The target is 5-hydroxyisourate hydrolase from Bacillales, an enzyme of uric acid breakdown.

Target sequence: MSGRLTTHVLDVSQGTPASGMRVQLRRLAADGAWQMLKEIFTNEDGRYHEPLLAGEAMAAGTYELLFDVGEYYRGSAPISFLEWVPVRFHLADPASHYHVPLLVAPGGYSTYRGS

Its site combines strand residues such as His8, Leu10, His99 and Leu103 with loop residues such as Val12, Arg47, Tyr112 and Ser115.

Starting nanobody: EVQLVESGGGLVQPGGSLTLSCAASGFTTSPLFEAWYRQAPGKKRELVAGVFGGGQLVYMDSVKGRFTISRDNAKNSVYLQMNSLRAEDTAVYYCAALLAIPGGRFEFYWGQGTLVTVSS

Modelled complex:
């Protein structure tokens, strides 16, 4: 299995990478419960030093990235409207590369499947 | 090479209006985010208004209802219409674009800035 899952968080309110943001990855289990797979904090580039999933950890299914935007902006002005931002997606081909970035401001966000 | 050139800054009285323009060239991909930021003396740079690649708009709270961002795809230009200007809007205004670059990275590109002064 050669696929991987990555993310990159950009703080468009400051025009910089979002450093120190907590990101959780979970997968929907067969019984309908969510299984926590990983928790990371973004580095100074708004990324993580390795893929969130790679190799044999890649499995087809429904996944969710949870971005702790509310805590990231805690104490900022303006106060963030957002709390946790979930991005739910389908991972159909474990051999593919999935890049799921987040562009975020206190009042909104944008995401898409990147390269 | 990516270039962003701002124009339209100047001196205006409180309550007045200005239109800032940002002419862009050299984009290798469609921008993910295009925006105006501003920096007042002794203050940190802050987002004023932006447009995401899908067309969604974002504004800082203090300018909502007074400022409008727009894009002219034919001219590769982004505009900021500023109405009901206040002294606290005095700042250098910067145009910025966020582009995807090789290696799965994203980078902001910045103009050199245009000064807006709101004063009696």
């Amino acid at each position: 299995m050669s696929g991987r899952l990555t993310t990159h968080v950009l703080d468009v309110s400051q025009g910089t990478p979002a450093s120190g943001m907590r990101v959780q990855l979970r997968r929907l289990a067969a019984d309908g419960a969510w299984q926590m797979l990983k928790e990371i904090f973004t580095n100074e580039d708004g990324r993580y030093h390795e893929p969130l999933l790679a190799g044999e950890a890649m499995a087809a299914g429904t996944y969710e990235l949870l971005f702790d935007v509310g805590e990231y902006y805690r104490g900022s002005a303006p106060i963030s409207f957002l709390e946790w931002v979930p991005v739910r997606f389908h991972l159909a081909d474990p051999a593919s590369h999935y890049h799921v970035p987040l562009l975020v401001a206190p009042g909104g966000y944008s995401t898409y499947r990147g390269s | 090479e990516v270039q962003l050139v701002e124009s339209g800054g100047g001196l205006v009285q409180p309550g007045g209006s200005l239109t800032l323009s940002c002419a862009a060239s050299g984009f290798t991909t469609s921008p993910l985010f295009e925006a105006w930021y501003r920096q007042a003396p002794g203050k940190k740079r802050e987002l004023v208004a932006g447009v995401f690649g899908g067309g969604q708009l974002v504004y800082m709270d203090s300018v909502k209802g007074r400022f409008t961002i727009s894009r002219d795809n034919a001219k590769n230009s982004v505009y900021l219409q500023m109405n009901s200007l206040r002294a606290e809007d005095t700042a250098v205004y910067y145009c910025a674009a966020l582009l995807a670059i090789p290696g799965g990275r994203f980078e902001f590109y910045w103009g050199q800035g245009t000064l807006v002064t709101v004063s009696s």

Structures and outcomes here are computed predictions, with no laboratory measurement behind them. Numbering runs sequentially along each chain, not by an antibody scheme. Mutated residues are always the binder's, and the residues they touch are the target's. The parent sequence is the best design so far.

## Candidate 1

Phe108 in CDR3 lies against target Val12, Gly15 and Thr16. How does F108Y affect binding?

Favourably: predicted binding improves, and the mutation is kept. Tyrosine retains only Gly15 of those partners, so its contacts do not explain the gain.

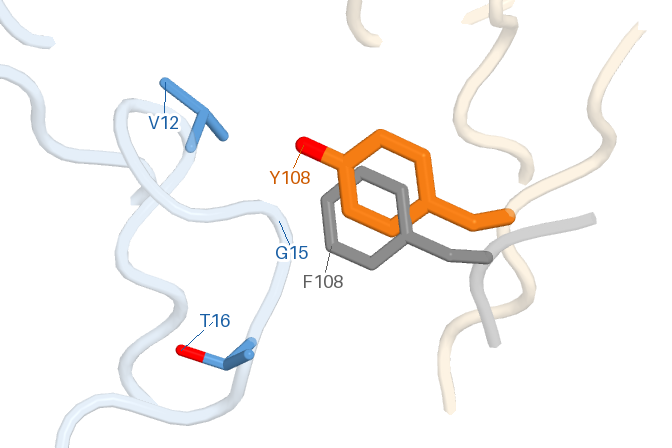
F108Y beside Val12, Gly15 and Thr16, with the old side chain gray, the new orange and target residues blue. The close-ups each come from a single predicted structure, whose polar contacts are dashed; the text counts only contacts that most of the models share.

## Candidate 2

In CDR1, Leu32 touches Leu103 and Tyr112, and Phe33 touches Val12. In CDR3, Gly104's backbone hydrogen-bonds to His8 and Arg47. Is L32I+F33Y+G104A enhancing, neutral or detrimental?

Detrimental to predicted affinity. The CDR1 contacts persist, while Ala104 loses the His8 bond and meets His99. No single mutation can be blamed.

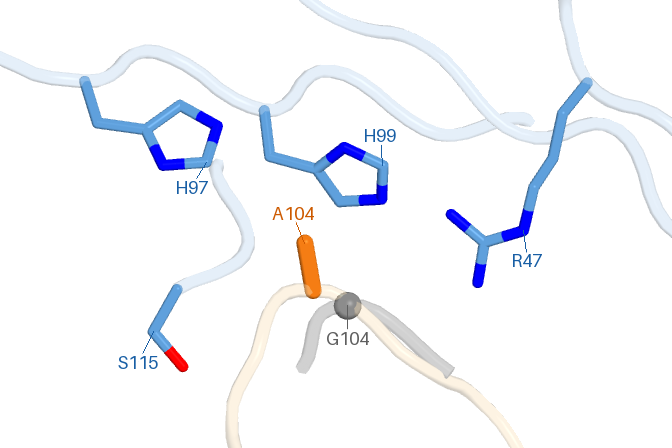
G104A with target Arg47, His97, His99 and Ser115.

## Candidate 3

Gly104 offers His8 and Arg47 only its backbone. Is G104N a gain, a loss or a wash?

A predicted gain, carried forward. Asparagine keeps the Arg47 bond, rests against His99 and Ser115, and hydrogen-bonds to Ser115's backbone. Its amide probably suits this polar corner.

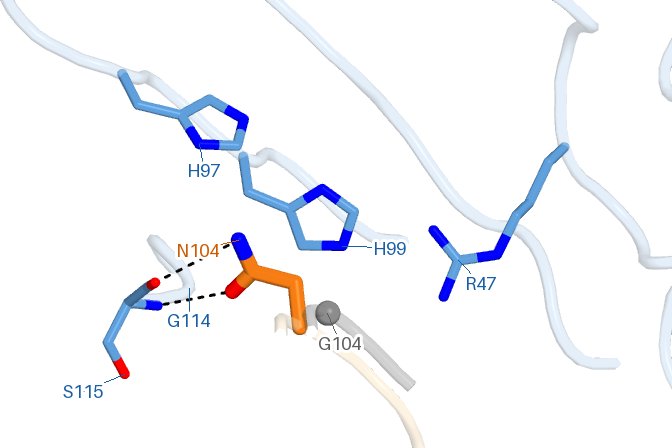
G104N with target Arg47, His99 and Ser115.

## Candidate 4

Phe106 in CDR3 nestles among His8, Leu10, Pro101, Leu103 and Tyr112. Would F106I disrupt binding?

Yes, predicted binding weakens. Isoleucine reaches only Leu10 and Pro101, suggesting that hydrophobicity without the ring's breadth is not enough.

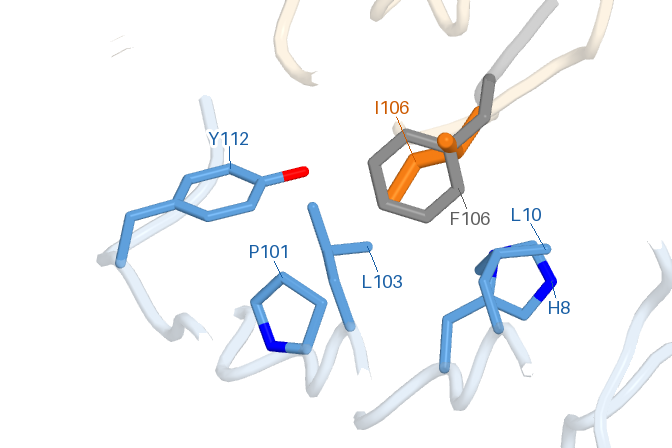
F106I among target His8, Leu10, Pro101, Leu103 and Tyr112.

## Candidate 5

Phe52 in CDR2 covers a patch including Val12, Leu103 and Ser110. In CDR3, Leu98 touches Leu10 and Leu103, Arg105 grazes Arg47, and Tyr108 meets Gly15. What does F52R+L98I+R105W+Y108E do?

Predicted binding suffers badly, and no reliable complex emerges. Placing charges at two aromatic packing positions is a plausible cause.

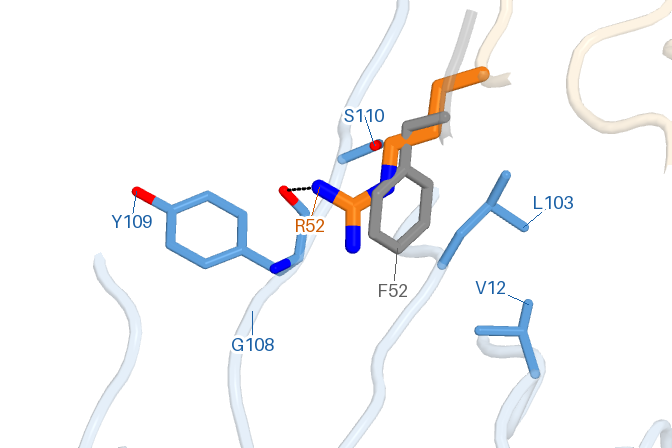
F52R with target Val12, Leu103 and Ser110.

## Candidate 6

Asn104 engages Arg47, His99 and Ser115. Does N104V enhance affinity, leave it alone or reduce it?

It reduces modelled affinity. Valine keeps Arg47 and His99 but loses Ser115, probably because its side chain cannot hydrogen-bond.

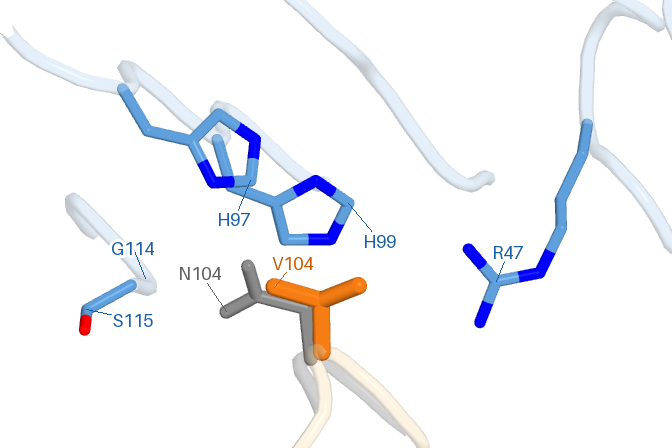
N104V with target Arg47, His99 and Ser115.

## Candidate 7

Phe33 touches Val12, CDR2's Val58 skims target Gly107 and Gly108, and Phe106 fills the pocket around Leu10. F33Y+V58Y+F106N: gain, loss or wash?

A large predicted loss, with no dependable binding arrangement. Asparagine may be too short for the pocket, though its effect is not isolated.

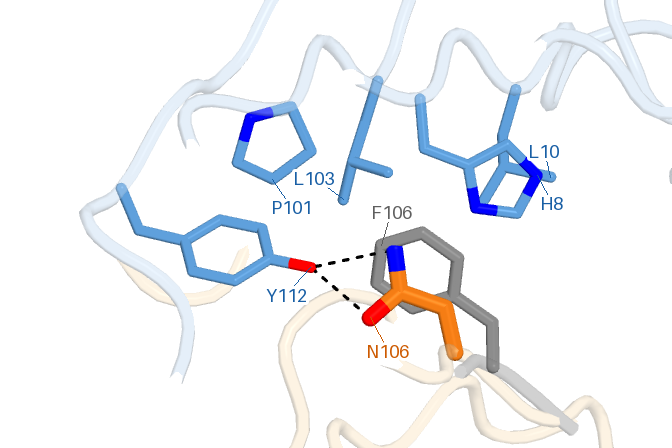
F106N among target His8, Leu10 and Tyr112.

## Candidate 8

Phe52 covers the Leu103 patch, Asn104 bonds to Arg47 and Ser115, and Phe106 sits against His8, Leu10 and Tyr112. Would F52Y+N104F+F106Q disrupt binding?

No, it enhances predicted binding and becomes the parent sequence. Tyr52 covers less, but Phe104 lies against His97, His99, Gly114 and Ser115. Gln106 hydrogen-bonds to His8, His99 and Tyr112, so the pocket's polar rim may compensate for the missing ring.

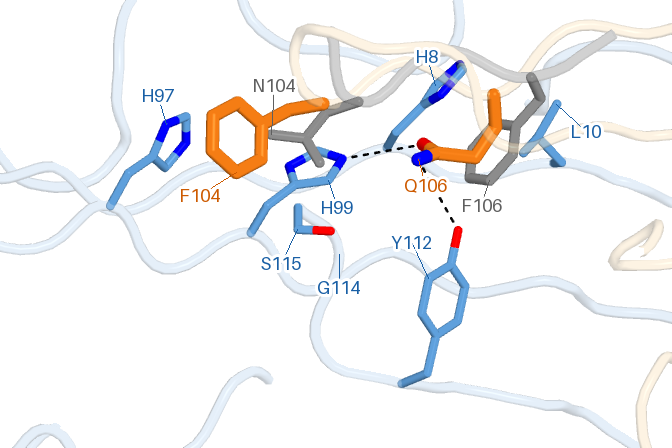
N104F+F106Q with target His8, His97, His99, Tyr112 and Ser115.

## Candidate 9

Binder Leu99 in CDR3 has no lasting partner, Phe104 reaches Gly114 and Ser115, and Gln106 bonds to the rim. What is the effect of L99Q+F104D+Q106W?

Unfavourable: computed binding suffers. Gln99 stays unengaged, Trp106 meets His8 and Leu10, and Asp104 bonds to Thr6 and His97 but releases Gly114 and Ser115. Losing that hold on the target's tail may contribute.

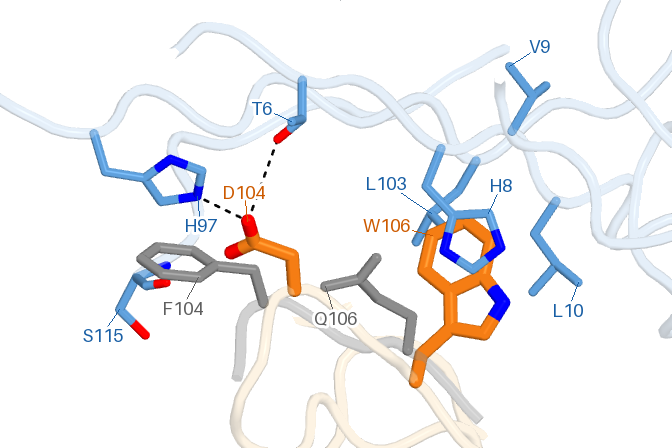
F104D+Q106W with target Thr6, His8, Leu10 and His97.

## Candidate 10

Leu98 touches Leu10 and Leu103, while Phe104 and Gln106 both engage His99. How would you classify L98W+F104L+Q106S?

Strongly detrimental to predicted affinity. Trp98 keeps both leucines, but Leu104 and Ser106 lose His99, and serine also gives up His8, Leu10 and Pro101. The pocket is probably underfilled.

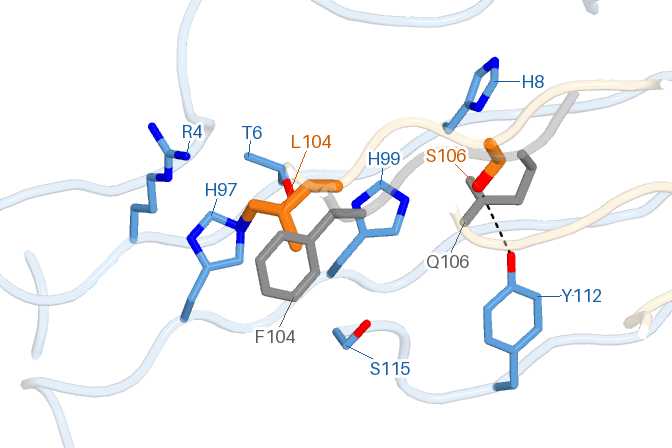
F104L+Q106S with target His8, His97, His99 and Tyr112.

## Candidate 11

Phe33 touches Val12, Tyr52 covers Leu103 and Ser110, Phe104 holds the tail, and Gln106 bonds to the rim. Is F33L+Y52F+F104S+Q106W a gain, a loss or a wash?

A computed gain, and all four mutations are kept. Leu33 retains Val12, Phe52 adds Tyr109, and Ser104 bonds to Ser115's backbone. Trp106 spans His8, Val9, Leu10, Pro101 and Leu103 and hydrogen-bonds to Tyr112. It fits more fully than in candidate 9, suggesting that its neighbours matter.

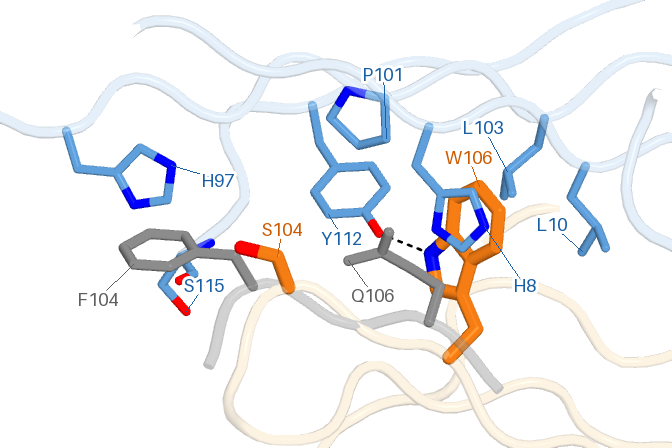
Q106W+F104S with target His8, Leu10, Tyr112 and Ser115.

## Candidate 12

Leu32 touches Tyr112, Val58 grazes Ala105, Ser104 bonds to Ser115, and Tyr108 now meets Leu10 and Gly15. Would L32F+V58K+S104T+Y108V disrupt binding?

Yes, severely in the prediction, which cannot place the binder reliably. Removing the ring at 108 may contribute, but there are no contacts to check.

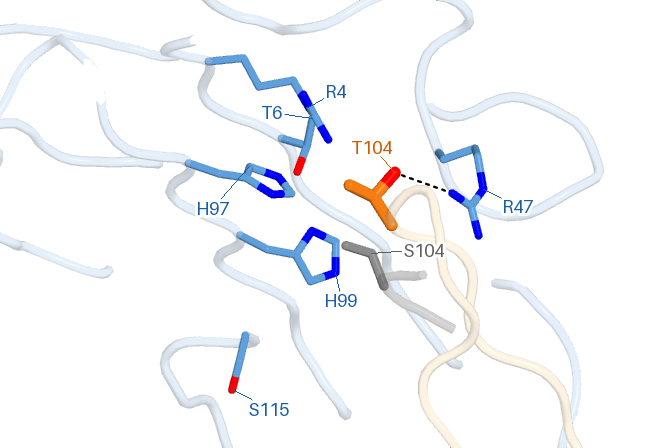
S104T with target Arg47, His99 and Ser115.

## Candidate 13

Val58 only brushes Ala105. How does V58W affect binding?

Unfavourably: predicted binding declines, although tryptophan leans on Ala105 and bonds to Pro106's backbone. Binder Phe52 loses Tyr109, so the added bulk may disturb nearby packing.

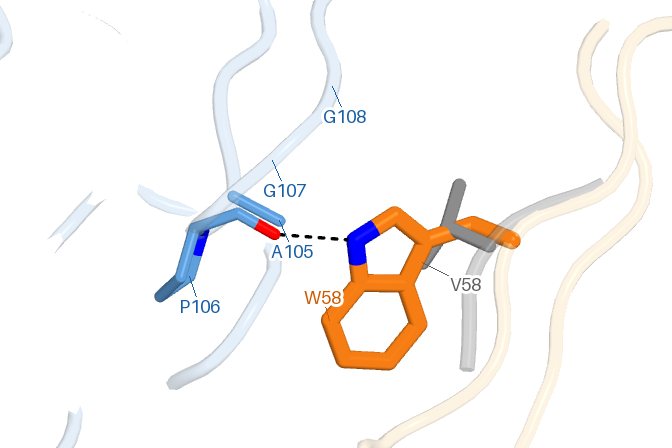
V58W beside target Ala105, Pro106, Gly107 and Gly108.

## Candidate 14

Tyr108 rests on Leu10 and Gly15. Is Y108D enhancing, neutral or detrimental?

Detrimental to modelled affinity. Aspartate finds no stable partner, and is probably too short and too polar for this surface.

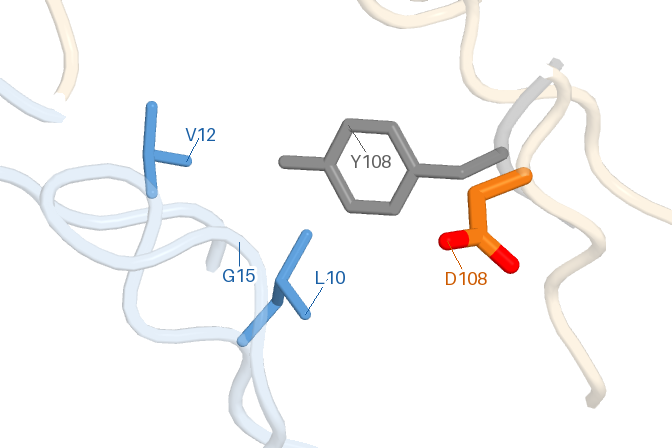
Y108D with target Leu10, Val12 and Gly15.

## Candidate 15

Ser104 holds Ser115, Trp106 fills the pocket, and Tyr108 covers Leu10 and Gly15. S104Q+W106Y+Y108D: gain, loss or wash?

A large predicted loss. Gln104 keeps Ser115, but Tyr106 misses Val9 and Leu103, and Asp108 is again unengaged. The smaller ring at 106 may explain why this fares worse than Y108D alone.

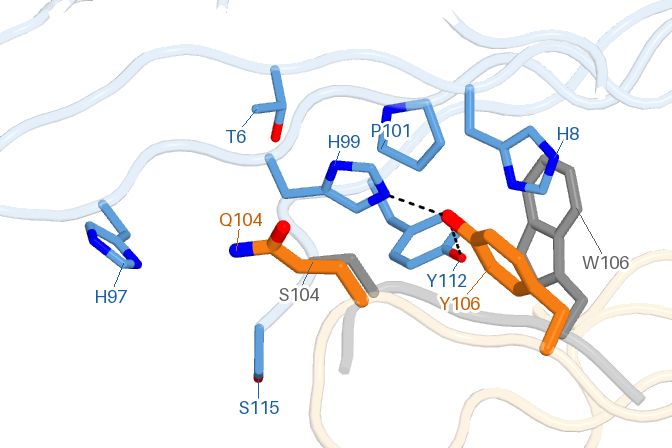
W106Y+S104Q with target His8, His99, Tyr112 and Ser115.

## Candidate 16

Ser30 in CDR1 makes no consistent contact. Would S30R disrupt binding?

No, predicted binding looks undisturbed, and the parent sequence stays. Arginine finds no partner either, presumably because it lies outside the interface.

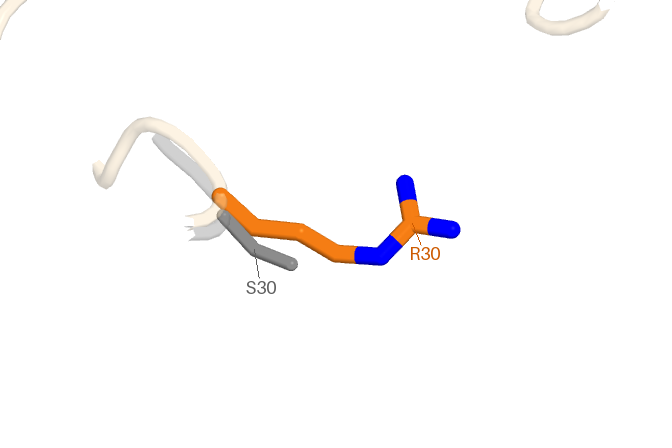
S30R, with no target residue close enough to draw.

## Candidate 17

Phe52 covers target Leu103, Tyr109 and Ser110, Leu98 touches Leu10 and Leu103, and binder Gly103 in CDR3 grazes Arg47. What does F52V+L98I+G103Y do?

Computed binding suffers greatly. Val52 scarcely reaches its patch, Ile98 keeps only Leu10, and Tyr103 holds nothing steadily. Uncovering target Leu103 is a likely cost.

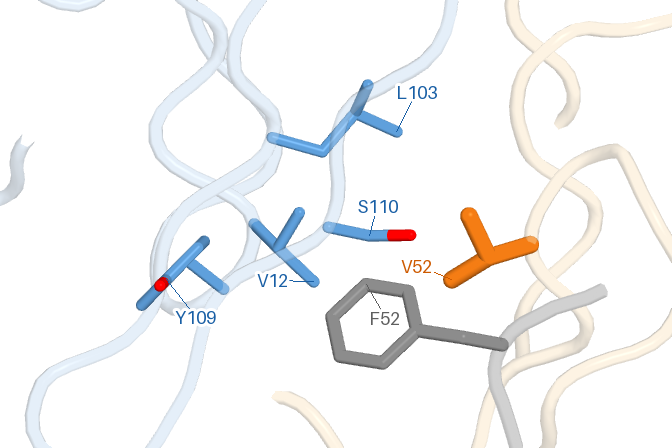
F52V with target Val12, Leu103, Tyr109 and Ser110.

## Candidate 18

Leu32 touches Tyr112, Gly103 skims Arg47, and Ser104 engages Arg47, His99 and Ser115. How would you classify L32K+G103R+S104N?

It enhances predicted affinity and is kept. Lys32 retains Tyr112, Arg103 still only skims Arg47, and Asn104 adds packing against Ser115. That closer fit may help, but credit cannot be assigned to one mutation.

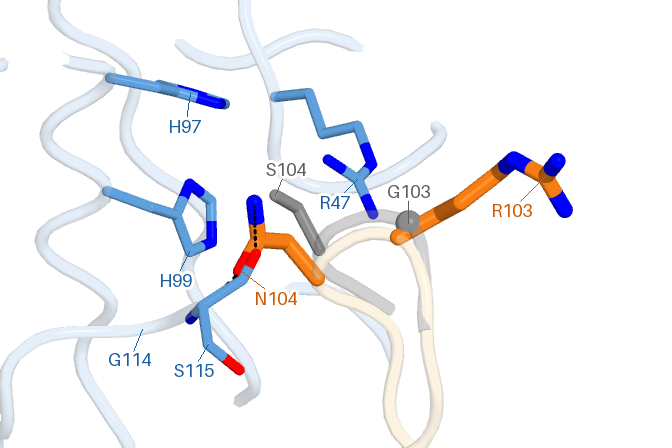
S104N+G103R with target Arg47, His99 and Ser115.

## What the target asks for

Candidate 18 is the best overall, with predicted binding far better than at the start. It carries L32K+F33L+G103R+G104N+F106W+F108Y.

Final sequence: EVQLVESGGGLVQPGGSLTLSCAASGFTTSPKLEAWYRQAPGKKRELVAGVFGGGQLVYMDSVKGRFTISRDNAKNSVYLQMNSLRAEDTAVYYCAALLAIPRNRWEYYWGQGTLVTVSS

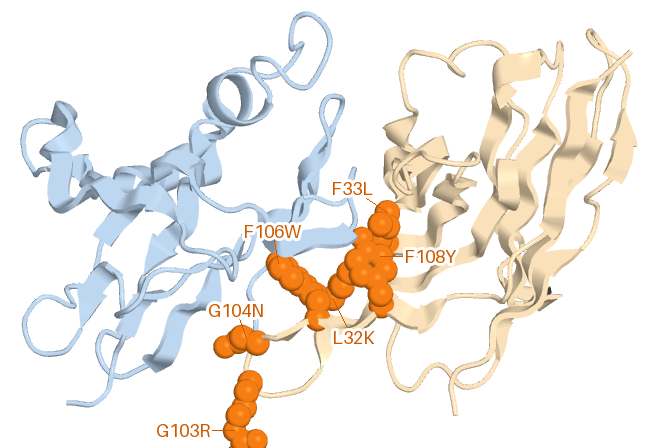
The final complex, target pale blue and binder pale orange, with side chains that differ from the start as orange spheres.

The predictions favour a CDR3 that fills the pocket around target Leu10 and bonds to its polar rim. Tryptophan at binder position 106 does both, and glutamine serves in one combination. At 104, they favour a residue that engages both His99 and Ser115, with asparagine best supported. Tyrosine is preferred at 108.

Beside these, the better designs keep an aromatic ring at 52 and leucine at 98 over target Leu103, while framework Tyr37 and Leu47 hydrogen-bond to the backbone of target Val12 and Ser13. The predictions argue against small side chains at 52 or 106, valine at 104, acids at 108 and extra bulk at 58.